# Reading a nanobody's interface with ENY2

The target is ENY2, a transcription and mRNA export factor from flowering plants: MKHSVNRPPTPDGAEDQGNEPILQEIINIKLIESGEKERLMEMLRERLIECGWKDEMKALCRAYVKKKGRNNVTVDDLVHLITPKGRASVPDSVKAELLQRIRSFLTSAAL

The starting binder is a 123-residue nanobody: QVQLQESGGGLVQAGGSLRLSCTASGRTFRRYNMGWFRQAPGKEREFVATVLKITGFTDYADSVKGRFTISRDNAKNTVYLQMNSLKPEDTAVYYCAAHRGPGADSVSSQEYWGQGTQVTVSS

Folding the sequences together gives this model.
């Protein structure tokens, strides 16, 4: 059982507070409860469609299916293919916009 | 407005190699998917190769796969086509093209074209 001051939202202990996973979870909860996570995901989807990222992921999938043959490819195969390539190819401008929105949200939520 | 200028065409013996370049001027090059097309006398312009703007994914016509390599250098606003193991049937005018959106292998989807560079492969 984590007790009291350990990584809690509560600051009542002198315990070591350098645990990033706890902070990430606190931020995630605040984003979910406020509905901001849903808004961020919608913004991300819009930006990725606008810049052509979705079209490029489709092109990767079509090429893979053509190479392997339709009968040899599952949805899981395609997800495995595009997940790392998709993450690596998110434009820096989109990442910067996400970070700006998150910082603004956290500033407002601290009110 | 994007302006495209090809270079590097010429006469080469069958089995030889050639490297084409296409330099873009004007609007931001990195916002465009780039491709190469070719047109032999009396034939329709056909897709050769593409390199996508975000992922760098490349794709090729079946007739050139394994022999040609497309690449891009966003710092130099340049796309390249390295052509190896050339055959007489590769003889054509080669065009650089740029587009946004889908249809990288479709002539009608291309927004800008270069003037073309002649490649002639002799036996």
């Amino acid at each position: 059982m984590k007790h009291s001051v350990n990584r809690p939202p509560t600051p009542d202990g002198a315990e070591d507070q350098g645990n990033e996973p706890i902070l990430q979870e606190i931020i995630n909860i605040k984003l979910i409860e406020s509905g901001e996570k849903e808004r961020l995901m919608e913004m991300l989807r819009e930006r990725l469609i606008e810049c052509g990222w979705k079209d490029e992921m489709k092109a990767l999938c079509r090429a893979y299916v053509k190479k392997k043959g339709r009968n040899n490819v599952t949805v899981d195969d395609l997800v495995h293919l595009i997940t790392p390539k998709g993450r690596a190819s998110v434009p820096d401008s989109v990442k910067a916009e996400l970070l700006q929105r998150i910082r603004s949200f956290l500033t407002s939520a601290a009110l | 407005q994007v302006q495209l200028q090809e270079s590097g065409g010429g006469l080469v013996q069958a089995g030889g190699s050639l490297r084409l370049s296409c330099t873009a001027s004007g609007r931001t090059f990195r916002r465009y998917n780039m491709g190469w097309f070719r047109q032999a006398p009396g034939k329709e312009r056909e897709f050769v190769a593409t390199v996508l703007k975000i992922t760098g994914f490349t794709d090729y016509a079946d007739s050139v796969k394994g022999r040609f390599t497309i690449s891009r250098d966003n710092a130099k606003n340049t796309v390249y086509l390295q052509m190896n193991s050339l055959k007489p049937e590769d003889t054509a005018v080669y065009y650089c093209a740029a587009h946004r959106g889908p249809g990288a292998d479709s002539v009608s989807s291309q927004e800008y074209w270069g003037q073309g560079t002649q490649v002639t492969v002799s036996s």

The site is mostly helical, covering target residues between I49 and K66 along with K85, S89 and P91. Initially, the binder's CDR2 loop lies against target E56 and its neighbours, while binder P102 in CDR3 rests on target D55. Each chain is numbered sequentially, without an antibody numbering scheme.

Every structure and binding outcome here is computed, not measured. Each round makes substitutions in the working design, the best binder so far.

## Round 1

Does L52->H/K53->H/I54->R sacrifice binding strength?

Prediction: Yes, strength is sacrificed, and the binder sits differently. Originally, binder L52 and I54 pack on target E56, with I54 also reaching C51, G52, W53 and S89, and the backbones of binder K53 and I54 hydrogen-bond to E56. Now binder R54 forms a salt bridge with target D55, H52 moves to target G52 and D55, and H53 only grazes D55. The new charge pair apparently cannot replace the grip around E56. The starting design stays.

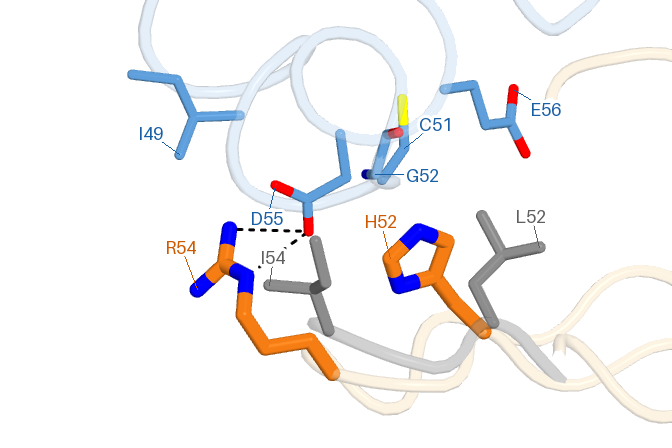
I54->R and L52->H near target G52, D55 and E56, with the old binder laid onto the new pose; close-ups show old side chains gray, new ones orange and target residues blue. In every panel, a dashed line is a polar contact in that particular model; some don't hold up in repeat predictions, and the text doesn't count them.

## Round 2

Does K53->S/I54->N/F57->I undermine what the working design already does well?

Prediction: Yes, severely, and no reliable pose emerges. Serine is probably too short for binder K53's hydrogen bond to the target C51 backbone. Asparagine puts a polar group beside target W53, and isoleucine removes the CDR2 ring that covers target A59, L60 and A63. Any of these could contribute, and none is kept.

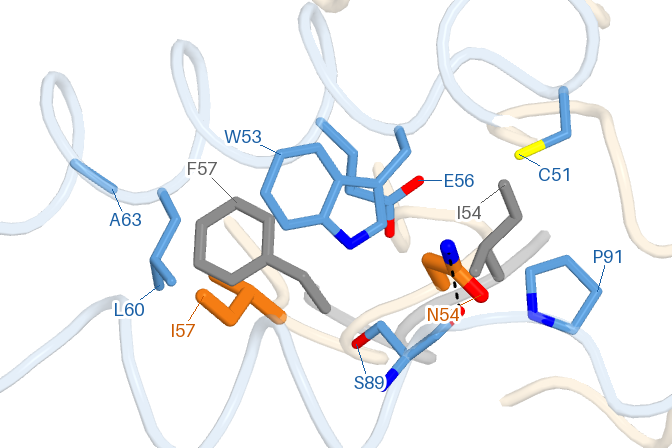
I54->N and F57->I near target W53, E56, L60 and A63.

## Round 3

What's the verdict on L52->R/T55->Y/F57->L?

Prediction: Strongly unfavourable, with no dependable placement on the target. Binder T55 holds target E56 through both backbone and side chain. Tyrosine also has a hydroxyl, but probably carries it too far out to do the same job. The hydrophobic contacts of binder L52 and F57 change too, so the cause is uncertain. The set is dropped.

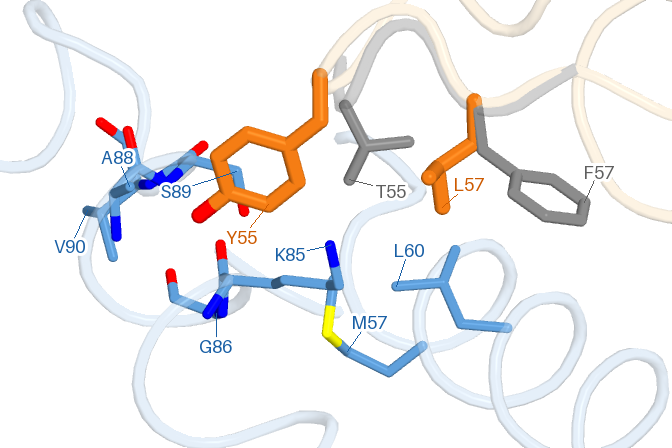
T55->Y and F57->L, overlaid on the earlier pose near target M57, L60 and S89.

## Round 4

What does K53->R/I54->Q/G101->D mean for binding?

Prediction: Greatly reduced binding, with the pose unresolved. Arginine keeps the charge at binder 53, but glutamine makes the packing residue at 54 polar. Binder G101 in CDR3 lies just beside target D55, where a second acid might be repelled. The working design stands.

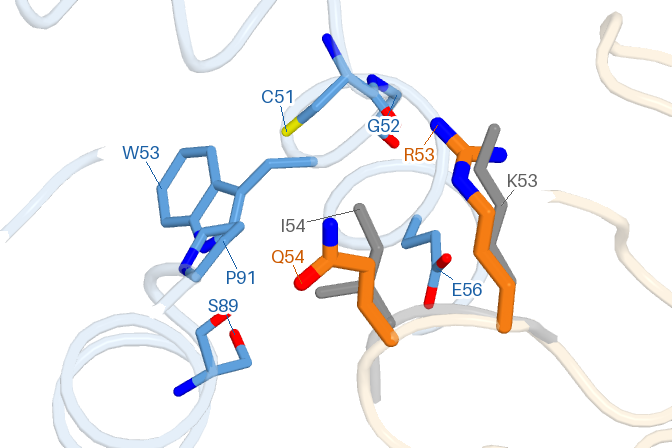
I54->Q and K53->R, overlaid on the earlier pose near target C51, W53 and E56.

## Round 5

Would you expect N33->H/L52->H/P102->H to destabilise the complex?

Prediction: Yes, it is likely much less stable, and no convincing pose appears. Binder N33 in CDR1 brushes target E56, L52 packs on it, and P102 packs on target D55. Three polar rings may fit poorly around these acids, especially as histidine is mostly uncharged at neutral pH. All three are discarded.

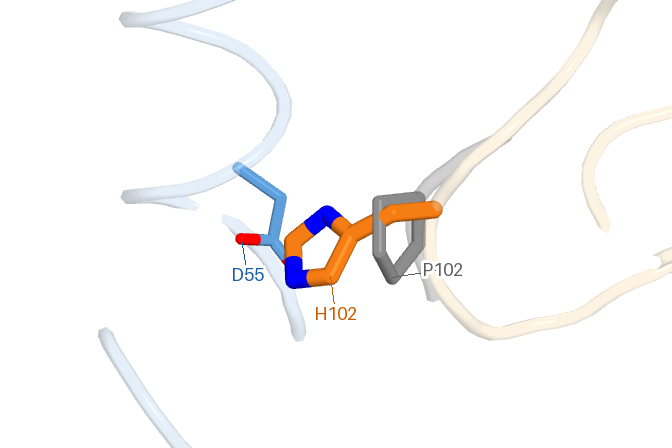
P102->H, overlaid on the earlier pose beside target D55.

## Round 6

Does R31->G/I54->L/D105->Y cost binding strength?

Prediction: No, strength improves. Binder L54 keeps the backbone bond to target E56 and packs on C51, W53 and E56, though no longer on G52 or S89. Binder 31 in CDR1 and 105 in CDR3 have no lasting target contact before or after, and the salt bridge from framework D62 to target K66 disappears.

Leucine branches farther from the backbone than isoleucine and may sit more comfortably, but the contacts do not explain the gain. All three substitutions enter the working design.

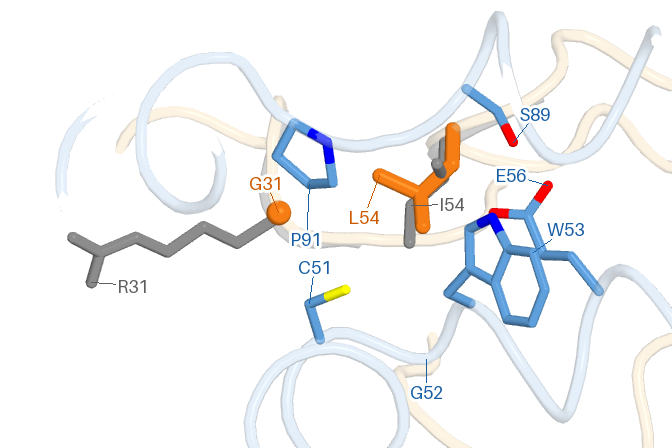
I54->L and R31->G, with target C51, W53, E56 and S89.

## Round 7

Does K53->G/H99->F/P102->A weaken the working design's hold?

Prediction: Yes, considerably. Binder G53 retains the backbone bond to target E56 but loses lysine's bond to C51. In CDR3, A102 trades proline's packing on target D55 for packing on K58 and a backbone bond to R62, while position 99 still makes no steady contact. This exchange hardly explains so large a drop, though removing proline and adding glycine could loosen both loops. The set is rejected.

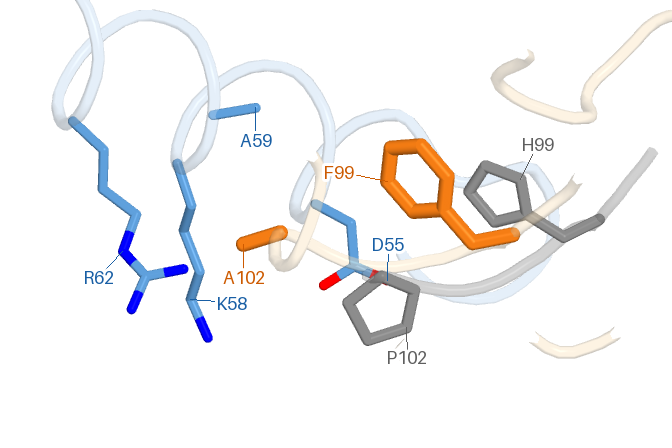
P102->A and H99->F near target D55, K58, A59 and R62.

## Round 8

How does R30->S/F57->Y/H99->S fare?

Prediction: Very unfavourably, with much weaker binding. Binder Y57 packs on target L60 and A63 just as phenylalanine does, and neither binder 30 nor 99 engages the target in either version. The contacts leave the loss unexplained. The added hydroxyl may suit this nonpolar patch poorly, or the serines may alter loop shape. Nothing carries forward.

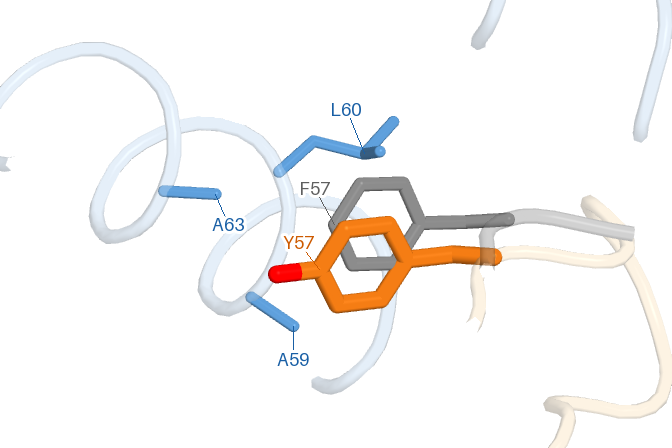
F57->Y beside target A59, L60 and A63.

## Round 9

What is the binding consequence of L52->S/T55->P/F57->Y?

Prediction: Sharply reduced binding, without a trustworthy pose. Proline has neither threonine's hydroxyl nor a backbone NH, so it likely breaks binder 55's hydrogen bonds to target E56. Serine also offers less surface than binder L52 for packing on E56, and tyrosine again adds a hydroxyl near target L60. The working design is unchanged.

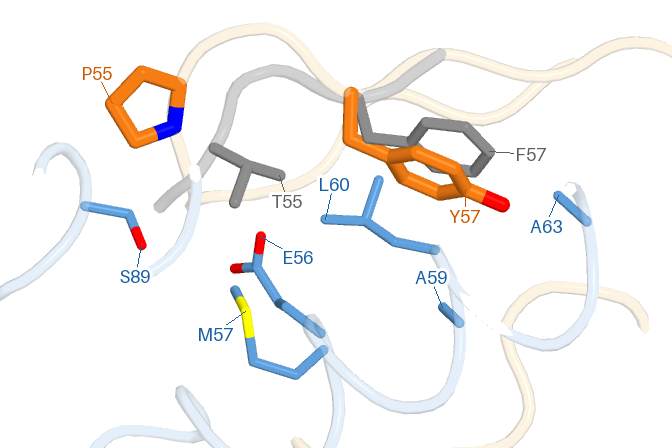
F57->Y and T55->P, overlaid on the earlier pose near target E56, L60 and A63.

## Round 10

Is L52->R/L54->I/P102->V likely to destabilise the complex?

Prediction: Yes, markedly, leaving its arrangement uncertain. Isoleucine at binder 54 already supports a pose in the starting design, so suspicion falls more on its companions. Valine alters the CDR3 contact with target D55. Arginine at binder 52 looks complementary to target E56, yet may be too long for leucine's place. None is adopted.

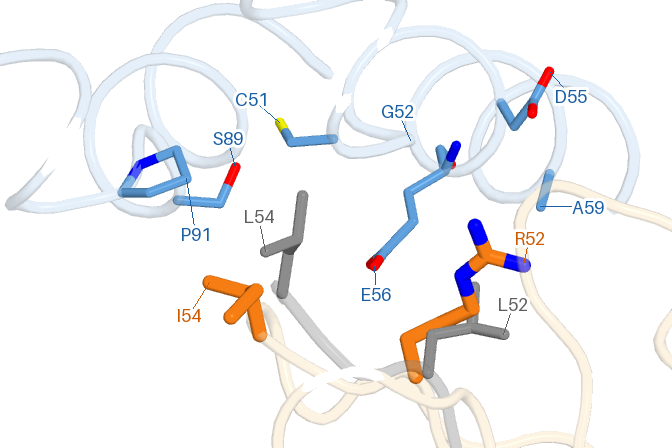
L54->I and L52->R, overlaid on the earlier pose near target C51, D55 and E56.

## Round 11

Does L54->I/F57->Y/P102->Y give up binding strength?

Prediction: Yes, a great deal, and the binder finds no clear pose. The two CDR2 substitutions look conservative, but they alter the packing on target W53 and L60 together. Tyrosine at binder 102 also puts a large ring where compact proline meets target D55. F57->Y has now appeared in three losing sets, though never alone. This set is discarded too.

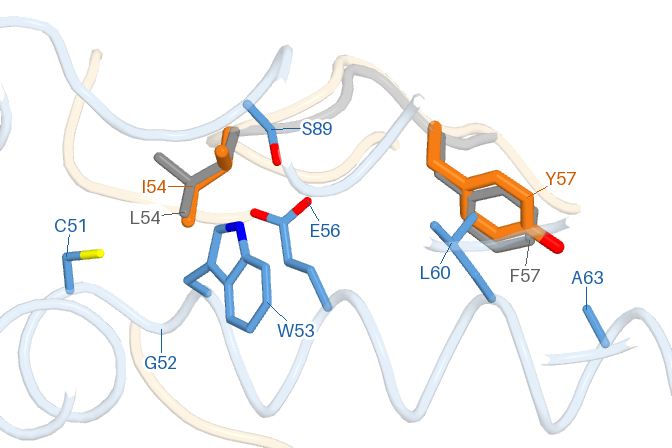
L54->I and F57->Y, overlaid on the earlier pose near target W53, L60 and A63.

## Round 12

Does K53->V/L54->Y/G56->V erode what the working design does well?

Prediction: Yes, heavily, with no credible pose. Binder G56 only skims target E56, but glycine allows turn shapes that valine resists. Together with another valine at 53 and a bulky ring at 54 beside target W53, this may distort the backbone that bonds to E56. The working design stays.

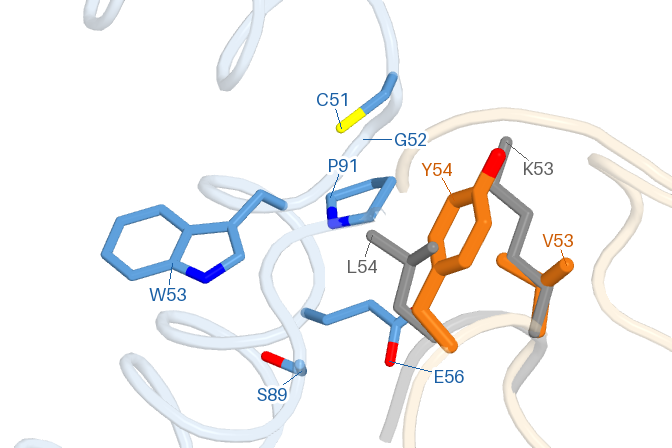
L54->Y and K53->V, overlaid on the earlier pose near target C51, W53 and E56.

## Round 13

What's the verdict on L52->I/L54->M/G56->R?

Prediction: Strongly unfavourable, with placement in doubt. Binder 52 and 54, which pack around target E56, stay hydrophobic but change shape. Arginine at binder 56 offers E56 an opposite charge, perhaps at the cost of a turn that needs glycine. These substitutions are not retained.

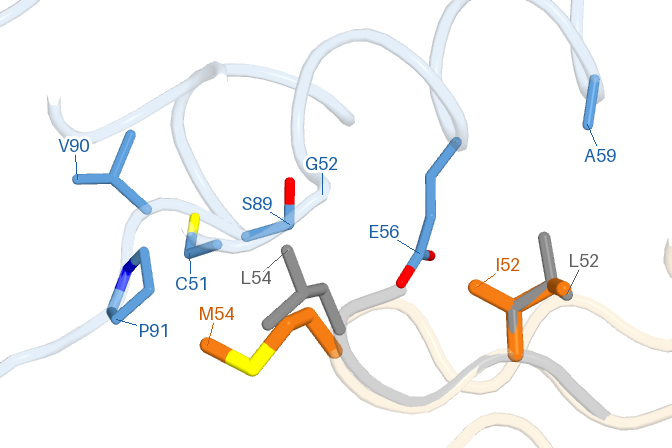
L54->M and L52->I, overlaid on the earlier pose near target C51, E56 and A59.

## Round 14

How does N33->K/L54->W/T55->E affect binding?

Prediction: Binding is greatly reduced, and no pose is well defined. Glutamate at binder 55 replaces a hydrogen-bond partner of target E56 with a like charge, and tryptophan at 54 may crowd target W53. Any attraction between binder K33 and E56 appears insufficient to compensate. The set is dropped.

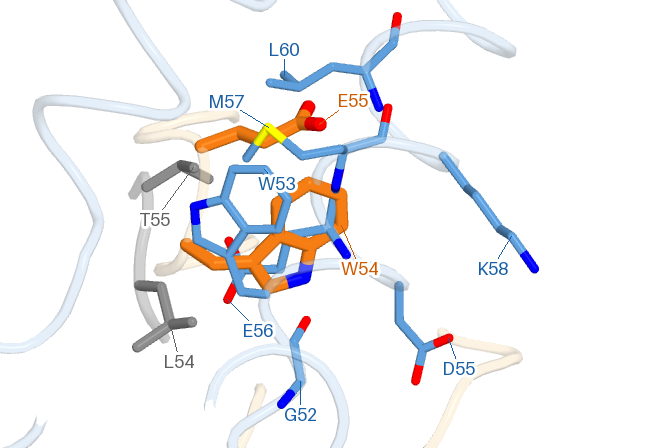
L54->W and T55->E, overlaid on the earlier pose near target W53, D55 and E56.

## Round 15

Would you expect H99->F/P102->A/G103->D to destabilise the complex?

Prediction: No, the complex is likely stabilised. Binder A102 packs on target K58 in place of proline's contact with D55, and D103 lightly touches target R62, which glycine does not. Binder F99 has no steady contact, and T55 loses its packing on target E56.

Round 7 shares H99->F/P102->A, so the difference lies in keeping binder K53, adding D103, or both. An acid plausibly suits the positive surface around target R62. All three substitutions join the working design.

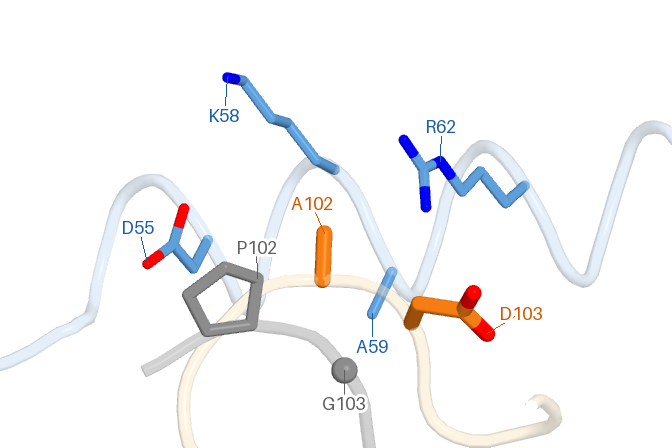
P102->A and G103->D near target D55, K58 and R62.

## Round 16

Does L54->R/G101->K/Y105->D sacrifice binding strength?

Prediction: Yes, substantially, and no firm pose remains. Arginine replaces binder L54's hydrophobic packing on target C51 and W53, as it replaces isoleucine's in round 1. Aspartate removes the ring at binder 105, which by now grazes target A63 and K66. Lysine at binder 101 could attract target D55, but might strain the loop. None is kept.

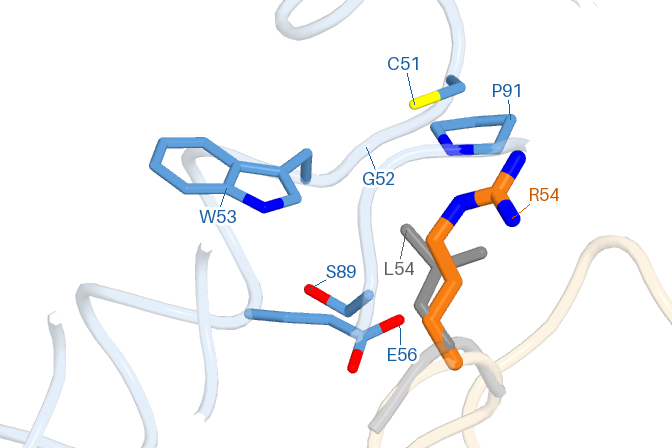
L54->R, overlaid on the earlier pose near target C51, W53 and E56.

## Round 17

Does N33->G/K53->G/E111->D undermine the working design's strengths?

Prediction: No, it builds on them. Binder G53 gives up the bond to target C51 but keeps its backbone bond to E56. Binder G33 loses asparagine's faint touch on E56, and position 111 in CDR3 stays out of steady contact. Meanwhile, binder L52 gains packing on target A59 and L60, T55 packs on E56 again, and L54 leaves C51.

Trimming two side chains may let CDR2 settle against the helix. Since K53->G also appears in the losing round 7, its effect seems to depend on its companions. All three substitutions are kept.

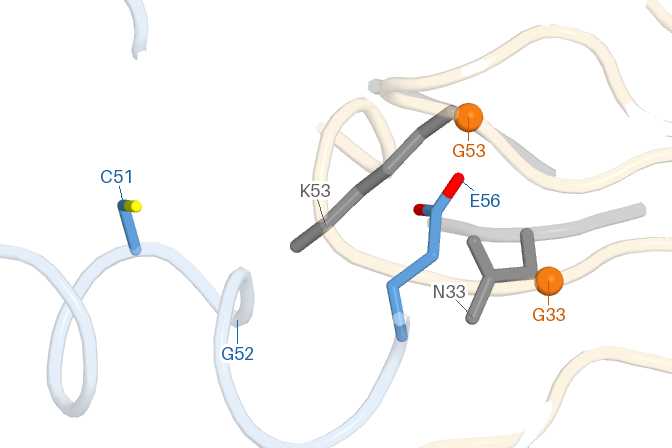
K53->G and N33->G near target C51, G52 and E56.

## What this target wants from a binder

The best design combines rounds 6, 15 and 17, and is predicted to bind far better than the start, with a confidently modelled interface: QVQLQESGGGLVQAGGSLRLSCTASGRTFRGYGMGWFRQAPGKEREFVATVLGLTGFTDYADSVKGRFTISRDNAKNTVYLQMNSLKPEDTAVYYCAAFRGADAYSVSSQDYWGQGTQVTVSS

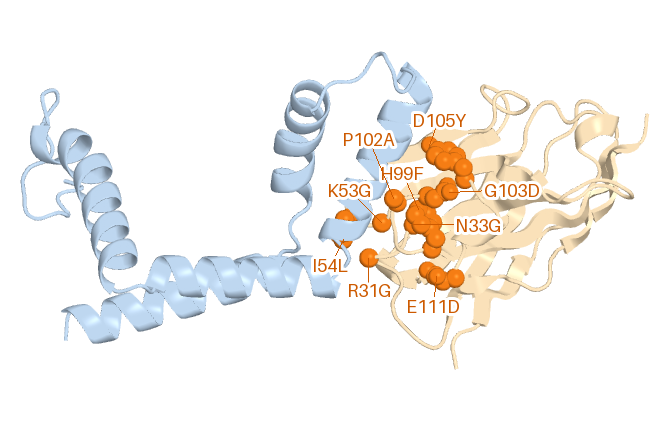
The final complex, with the target pale blue, the binder pale orange and side chains that differ from the start as orange spheres.

The predictions favour a CDR2 turn wrapped around target E56. The backbones of binder G53, L54 and T55 all hydrogen-bond to it, as does T55's small polar side chain. Hydrophobic residues flank these bonds: binder L52 on target E56, A59 and L60, L54 on W53 and E56, and F57 on L60 and A63.

CDR3 extends the modelled interface. Binder F99 packs on target A59, and R100 packs on target G52 and bonds to the E50 backbone. Small A102 rests on target K58, acidic D103 forms a salt bridge with R62, and aromatic Y105 covers A63 and K66.

The predictions disfavour sets that put polar, charged or aromatic residues at binder 54, or that replace binder L52, T55, G56, F57 or G101. Adding positive charge near target D55 and E56 brings no predicted gain in any set tried. Because substitutions always come in threes, these preferences describe combinations, and no single one is shown to be responsible.